The target is a VRR-NUC domain-containing protein from Eggerthellaceae, possibly one domain of it.

Target sequence: MRESKMQRDCIEWARKRYGADLLLVNIHGGGWSNKGFPDLLAMANGKVLAIELKGDSGYKVQPDQLVWQNRFAKSNTDYAVCTSLDEFKEKIREVFHL

Starting antibody Fv, with heavy (HC) and light (LC) chains each numbered sequentially: VH: QVQLQHSGGGLEQPGGSLRISCAASGFSVSEYRMSWVRQAPGKGLQWVSTISSESGKLHYADSVRGRFTVSRDTSKNMVYLQMNSLRVEDTALYYCVKMGFINGFWGQGTLVTVSS VL: DIQMTQSPATLSVSPGETVTLSCRASQSVDIRLAWYRHKAGQAPMILVSGAFKRNSGAPARFSGSGYGTEFTLTITSLQSEDFAVYYCLQDLAYPYTFGQGTKVEVK

Structure prediction before any mutation:
Amino acid sequence: MRESKMQRDCIEWARKRYGADLLLVNIHGGGWSNKGFPDLLAMANGKVLAIELKGDSGYKVQPDQLVWQNRFAKSNTDYAVCTSLDEFKEKIREVFHL
Amino acid sequence: QVQLQHSGGGLEQPGGSLRISCAASGFSVSEYRMSWVRQAPGKGLQWVSTISSESGKLHYADSVRGRFTVSRDTSKNMVYLQMNSLRVEDTALYYCVKMGFINGFWGQGTLVTVSS
Amino acid sequence: DIQMTQSPATLSVSPGETVTLSCRASQSVDIRLAWYRHKAGQAPMILVSGAFKRNSGAPARFSGSGYGTEFTLTITSLQSEDFAVYYCLQDLAYPYTFGQGTKVEVK
């Protein structure tokens, strides 16, 4: 699955499924200037989850992504790498319990 | 409370077939990746198969592809591994695993012995 | 396939010691790395997932770190139940692959 199609499917599913109960911010299309920041932020119930989406050919980590991964690790911030819509759904459910 | 209850293990001959089962409680088997992992005598852990959450896509180790079939029954909350064309090297303790990104869980395993 | 290599193969230590176990991936697995403790006669127990997230059922003495290709599990103040075999697993790409294990045994 192409990464851009997976991102659209994840956003559509999350917004249809949860509406206002899950705040979902699309960083990729939102005018952000921070290189390597994860594609999505999901927020609910006082929790924040940063989500990187990778398609079948996107396993290679880019240098700017490593900077942000390290920052999330040091801050003990929830961060996920999802390679499919199924993984995205699983992670959202597991973190937020909606 | 998450529980995984195994059944269906035993002794079989090479070339034979066996189905092993895993009954889940405390979560739905369609909500998480469910995997089979095995450990042969004196060996480490080896991934065998996964059925993905929701869509139910099937994945297999090369050593079992074409011989083993993973499946699930969501209404009974069960995961199955159908093992055909068994070989001596398939002898192992087979674990059913809820993969989860933060709350994984392993069953106690069931022994499958393949010998003539 | 992504190969996972654990070191050391065997570690002989006394209760109460602090130890660090290593796991190396042949290519980046990002943070898709889990650690398991496997005591003889019991099911494996998940300790850490996502490289650094301790499982809620795992004792606080376990901590994980790393990203990309290099990962560690640290056990502070070893307890009697910690003499076991430890495995790392990558679940980024199929086939999922385990390291060969590190046996932690009493000195």

All structures and outcomes here are computed rather than measured, with each ranking reflecting how a structure prediction model judges that variant's interface.

## Candidate 1: HC 32

HC Y32R ranks level with the starting design, which is kept. Both side chains rest against target E90 and E94. Arginine might seem a natural partner for these glutamates, but it forms no salt bridge.

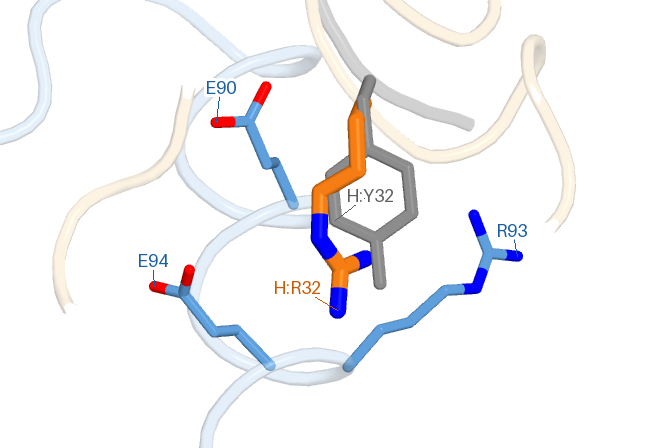
HC Y32R beside target E90, R93 and E94, with the old side chain gray, the new one orange and the target's residues blue. Throughout, dashed lines are the polar contacts of just the one model drawn; a bond that most other predictions lack is treated as absent in the text.

## Candidate 2: HC 54

HC E54D ranks higher and becomes the best design so far. The shorter acid in CDR-H2 keeps the contact with target K89 and the salt bridge to R93, while coming near the negative D86. The contacts show no obvious reason for the gain.

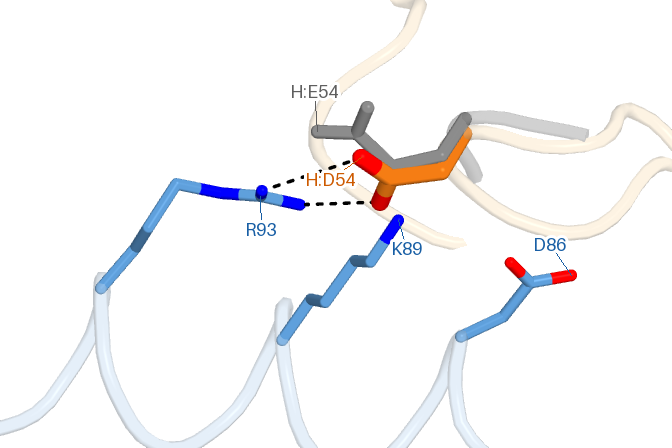
HC E54D with target D86, K89 and R93.

## Candidate 3: HC 53, LC 92

HC S53D + LC L92M ranks far below candidate 2. HC 53 gives up its hydrogen bond to the target's D86 backbone and places a negative charge near D86 and E90. The methionine keeps target Y59 and adds V81 and T83, so repulsion at HC 53 is the likelier cause.

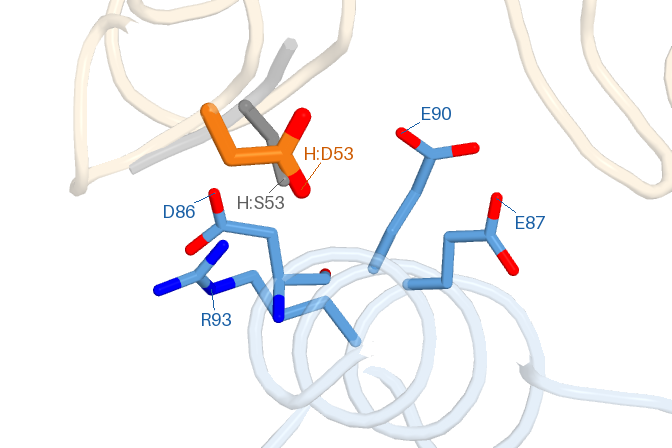
HC S53D with target D86, E87, E90 and R93.

## Candidate 4: HC 55, 57, 99, LC 30

HC S55D + HC K57E + HC M99N + LC D30S also ranks much lower. Hydrogen bonds from HC S55 and S52 to target D86 disappear, and the new aspartate sits near that acid, plausibly repelling it. HC 57 and 99 have little target contact, while LC 30 loses its hydrogen bond to Q69.

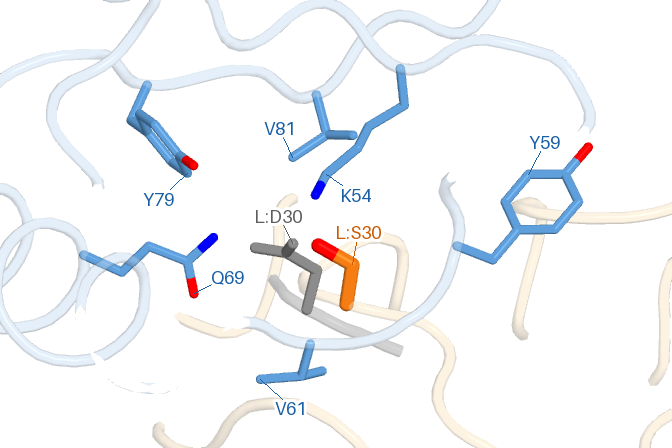
LC D30S with target V61, Q69 and V81.

## Candidate 5: HC 55–57, LC 31

With HC S55P + HC G56D + HC K57S + LC I31L, the ranking falls sharply. Proline has neither a hydroxyl nor a backbone NH, so it cannot reproduce serine's bonds to target D86. HC D54 also loses target K89 and R93, suggesting a disturbed loop. The leucine keeps target Y79 and adds Q69.

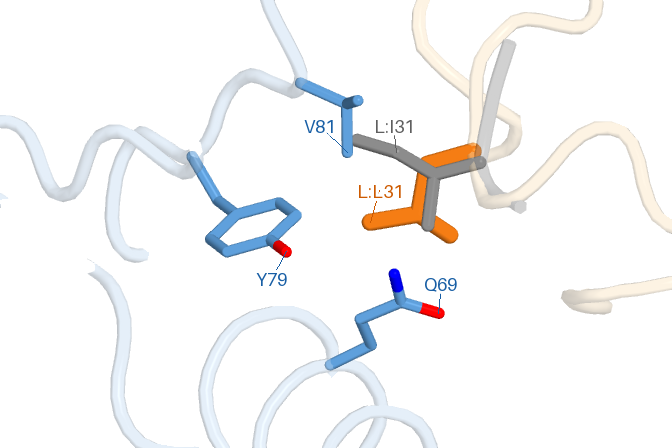
LC I31L with target Q69, Y79 and V81.

## Candidate 6: HC 32, 33, 56, LC 96

HC Y32W + HC R33I + HC G56S + LC Y96F lands far lower. Tryptophan retains tyrosine's contacts, and HC 56 and LC 96 had only marginal ones to lose. Isoleucine lies against target D86, E87 and E90 without arginine's salt bridge to E90, and HC D54 loses its bridge to R93. Both losses may matter.

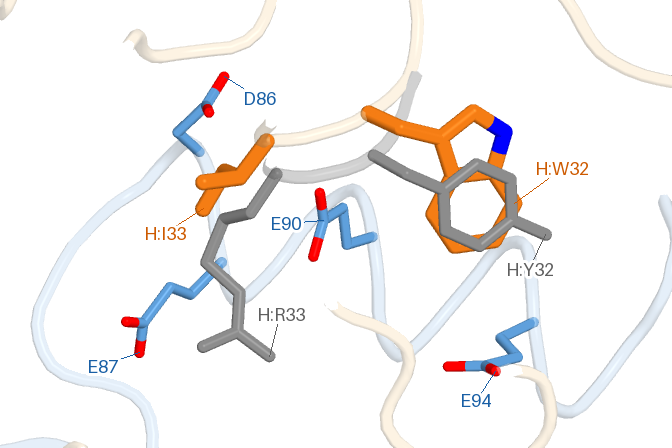
HC R33I + HC Y32W with target D86, E87, E90 and E94.

## Candidate 7: HC 53, LC 30

HC S53Y + LC D30I ranks far lower. The original residues hydrogen-bond to the target's D86 backbone and to Q69, respectively. The new complex is too uncertain to read contacts from, so crowding by the tyrosine is only a guess.

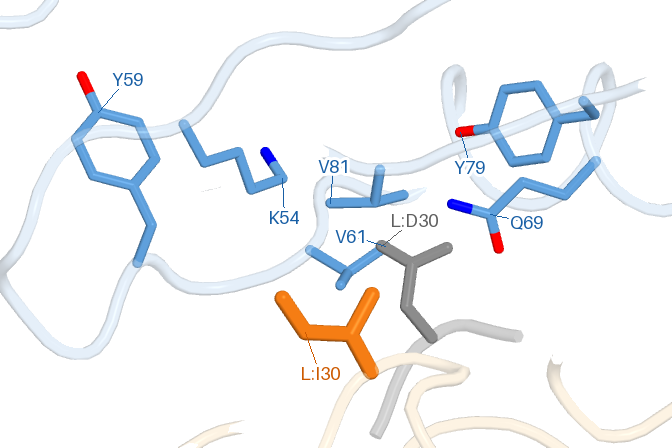
LC D30I with target V61, Q69 and V81.

## Candidate 8: HC 54, 55, 100, LC 53

HC D54E + HC S55R + HC G100R + LC K53H drops well down the ranking. It replaces the serine bonded to target D86, a glycine near E90 and E94, and the lysine paired with D78. The model cannot place this antibody reliably, leaving the cause open.

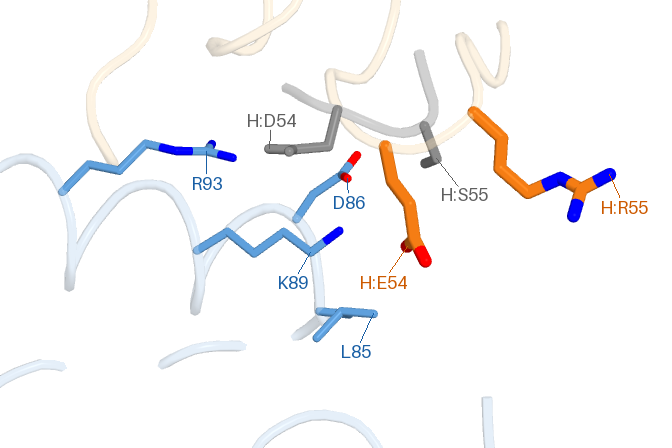
HC D54E + HC S55R with target D86, K89 and R93.

## Candidate 9: HC 101, LC 31

HC F101H + LC I31W ranks below candidate 2. The smaller ring in CDR-H3 keeps target K91 and the backbone bond to E94 but loses E87 and E90. Tryptophan spreads across target V61, Q65, L66, Q69 and Y79, hydrogen-bonding to Q69 as LC D30 loses that bond. A broader footprint does not rescue the pair.

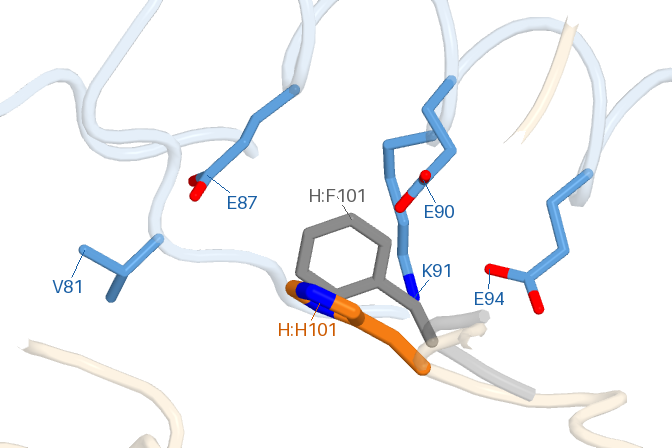
HC F101H with target E87, E90, K91 and E94.

## Candidate 10: LC 30

LC D30P leaves the ranking essentially unchanged, so candidate 2 stays. Proline still touches target V61 but loses V81 and the hydrogen bond to Q69, which suggests that this bond is dispensable.

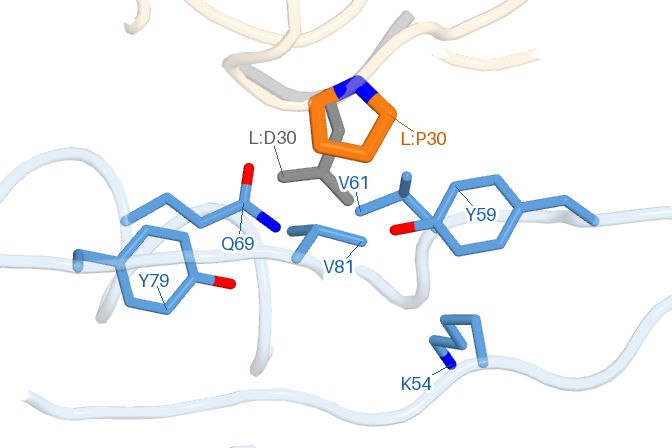
LC D30P with target V61, Q69 and V81.

## Candidate 11: HC 99, 101, LC 30, 93

HC M99N + HC F101Y + LC D30S + LC A93V ranks higher, and all four mutations carry forward. Tyrosine trades contact with target E87 and E90 for D78 and V95, keeps K91 and E94, and hydrogen-bonds to D78 and the Y79 backbone. Valine reaches target Y59, serine keeps the Q69 bond, and asparagine grazes E90.

The tyrosine hydroxyl is an appealing explanation, though it is not tested alone. HC M99N and LC D30S also appear in candidate 4, so their company evidently matters.

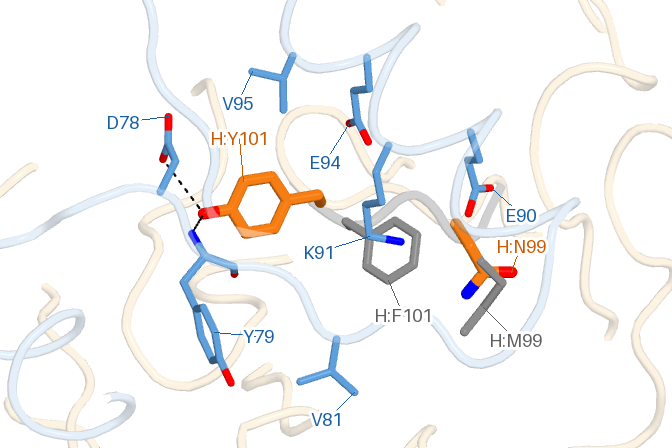
HC F101Y + HC M99N with target D78, Y79, E90, K91 and V95.

## Candidate 12: HC 54, 101

HC D54E + HC Y101F, restoring two starting residues, ranks far below candidate 11. Phenylalanine loses the bonds to target D78 and Y79 and the contact with V95, even as glutamate bridges both K89 and R93. This supports a role for the hydroxyl, but candidate 2 already favors aspartate at HC 54, so both reversions may contribute.

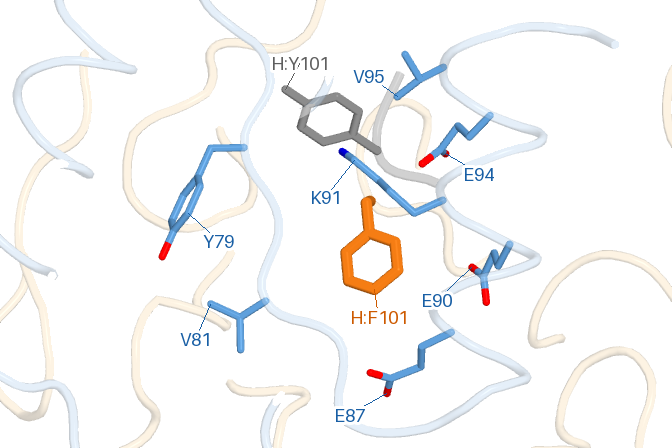
HC Y101F with target Y79, K91, E94 and V95.

## Candidate 13: HC 53, 102

A much lower ranking follows HC S53V + HC I102R. Valine touches target D86 and E90 but loses serine's bond to the D86 backbone, and neighboring CDR-H2 contacts loosen. Arginine gains a salt bridge to target D78, but leaves V95 and approaches the positive K47. Either mutation could be responsible.

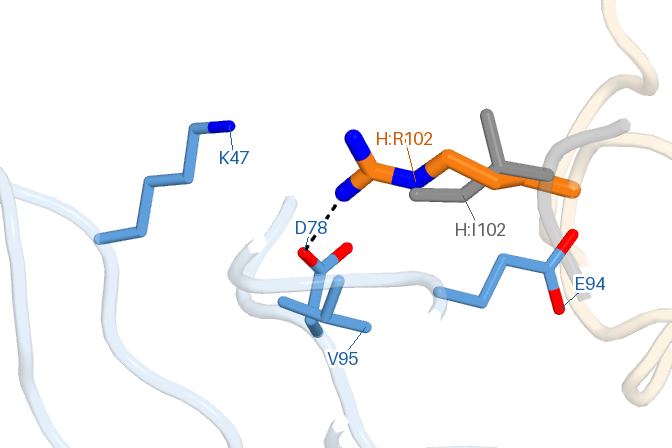
HC I102R with target K47, D78, E94 and V95.

## Candidate 14: HC 52, LC 55

HC S52T + LC N55Q ranks above candidate 11 and is the new best design so far. Threonine preserves the hydrogen bond to target D86 and adds packing there, presumably through its methyl group. HC R33 switches its salt bridge from target E90 to E87 and no longer sits near the positive K91. LC 55 stays off the target, though an indirect effect is possible.

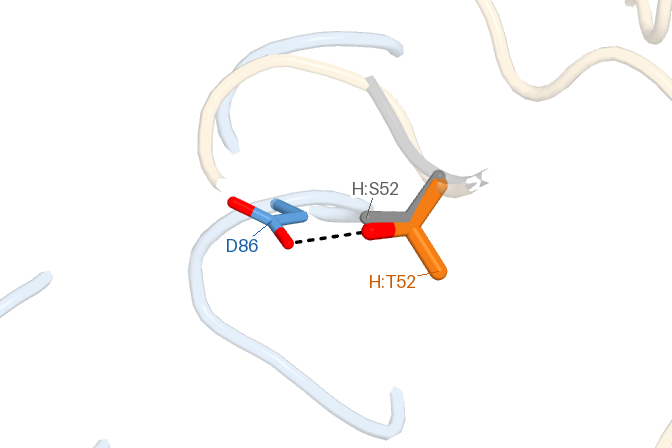
HC S52T with target D86.

## Candidate 15: LC 92

LC L92F ties with candidate 14, which is retained. The ring keeps target Y59 and adds V61 and T83, so this site seems to tolerate extra bulk without rewarding it.

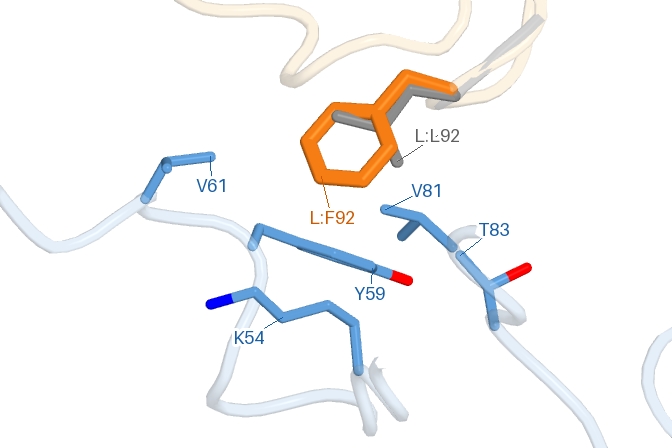
LC L92F with target Y59, V61 and T83.

## Candidate 16: HC 32, 33

HC Y32H + HC R33Y ranks lower. Histidine loses contact with target E94, and tyrosine exchanges arginine's E87 salt bridge for hydrogen bonds to S84 and the E87 backbone. In CDR-H3, HC N99 loses its bond to target E90 and HC Y101 its bond to D78. The new bonds apparently do not make up for these losses.

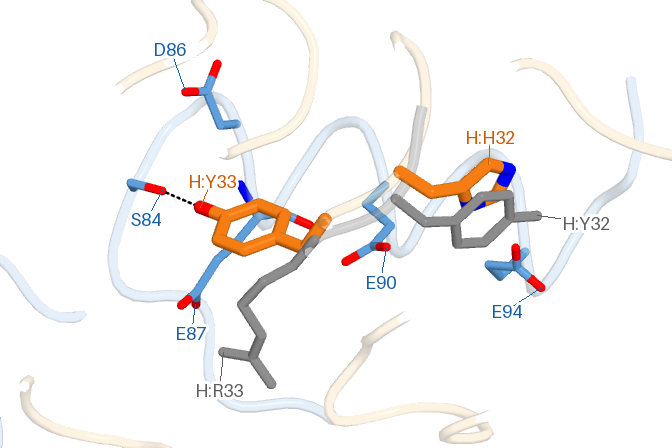
HC R33Y + HC Y32H with target S84, E87, E90 and E94.

## What the predictions favor

Candidate 14 is the best overall, ranking far above the start with a confidently modelled interface. It carries HC S52T + HC E54D + HC M99N + HC F101Y + LC D30S + LC N55Q + LC A93V.

Final sequence: VH: QVQLQHSGGGLEQPGGSLRISCAASGFSVSEYRMSWVRQAPGKGLQWVSTITSDSGKLHYADSVRGRFTVSRDTSKNMVYLQMNSLRVEDTALYYCVKNGYINGFWGQGTLVTVSS VL: DIQMTQSPATLSVSPGETVTLSCRASQSVSIRLAWYRHKAGQAPMILVSGAFKRQSGAPARFSGSGYGTEFTLTITSLQSEDFAVYYCLQDLVYPYTFGQGTKVEVK

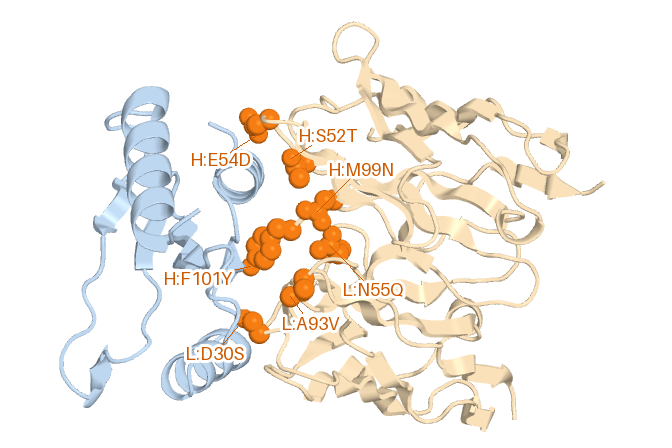
The final complex, with the target pale blue, the antibody pale orange and side chains that differ from the start as orange spheres.

The predictions favor small hydroxyl side chains around target D86: threonine at HC 52 and serine at HC 53 and 55. Between those serines, aspartate at HC 54 pairs with target R93. Arginines at HC 33 and LC 32 meet target E87, and lysine at LC 53 meets D78.

In CDR-H3, the backbone of HC 101–103 holds target E94, asparagine at HC 99 bonds to E90, and isoleucine at HC 102 covers V95. Tyrosine suits HC 101, where its ring can lie against target K91 while it bonds to D78 and Y79. The light chain supplies hydrophobic cover, with LC I31 on target Y79 and V81, and LC L92 and V93 on Y59. HC 32, LC 30 and LC 92 each tolerate a substitution.

Avoid acids at HC 53 or 55, and be wary of replacing those serines or HC R33 at all. Every candidate that does so ranks lower, although always alongside other mutations. Extra packing or a new salt bridge is no guarantee of better predicted binding, particularly when existing hydrogen bonds are lost.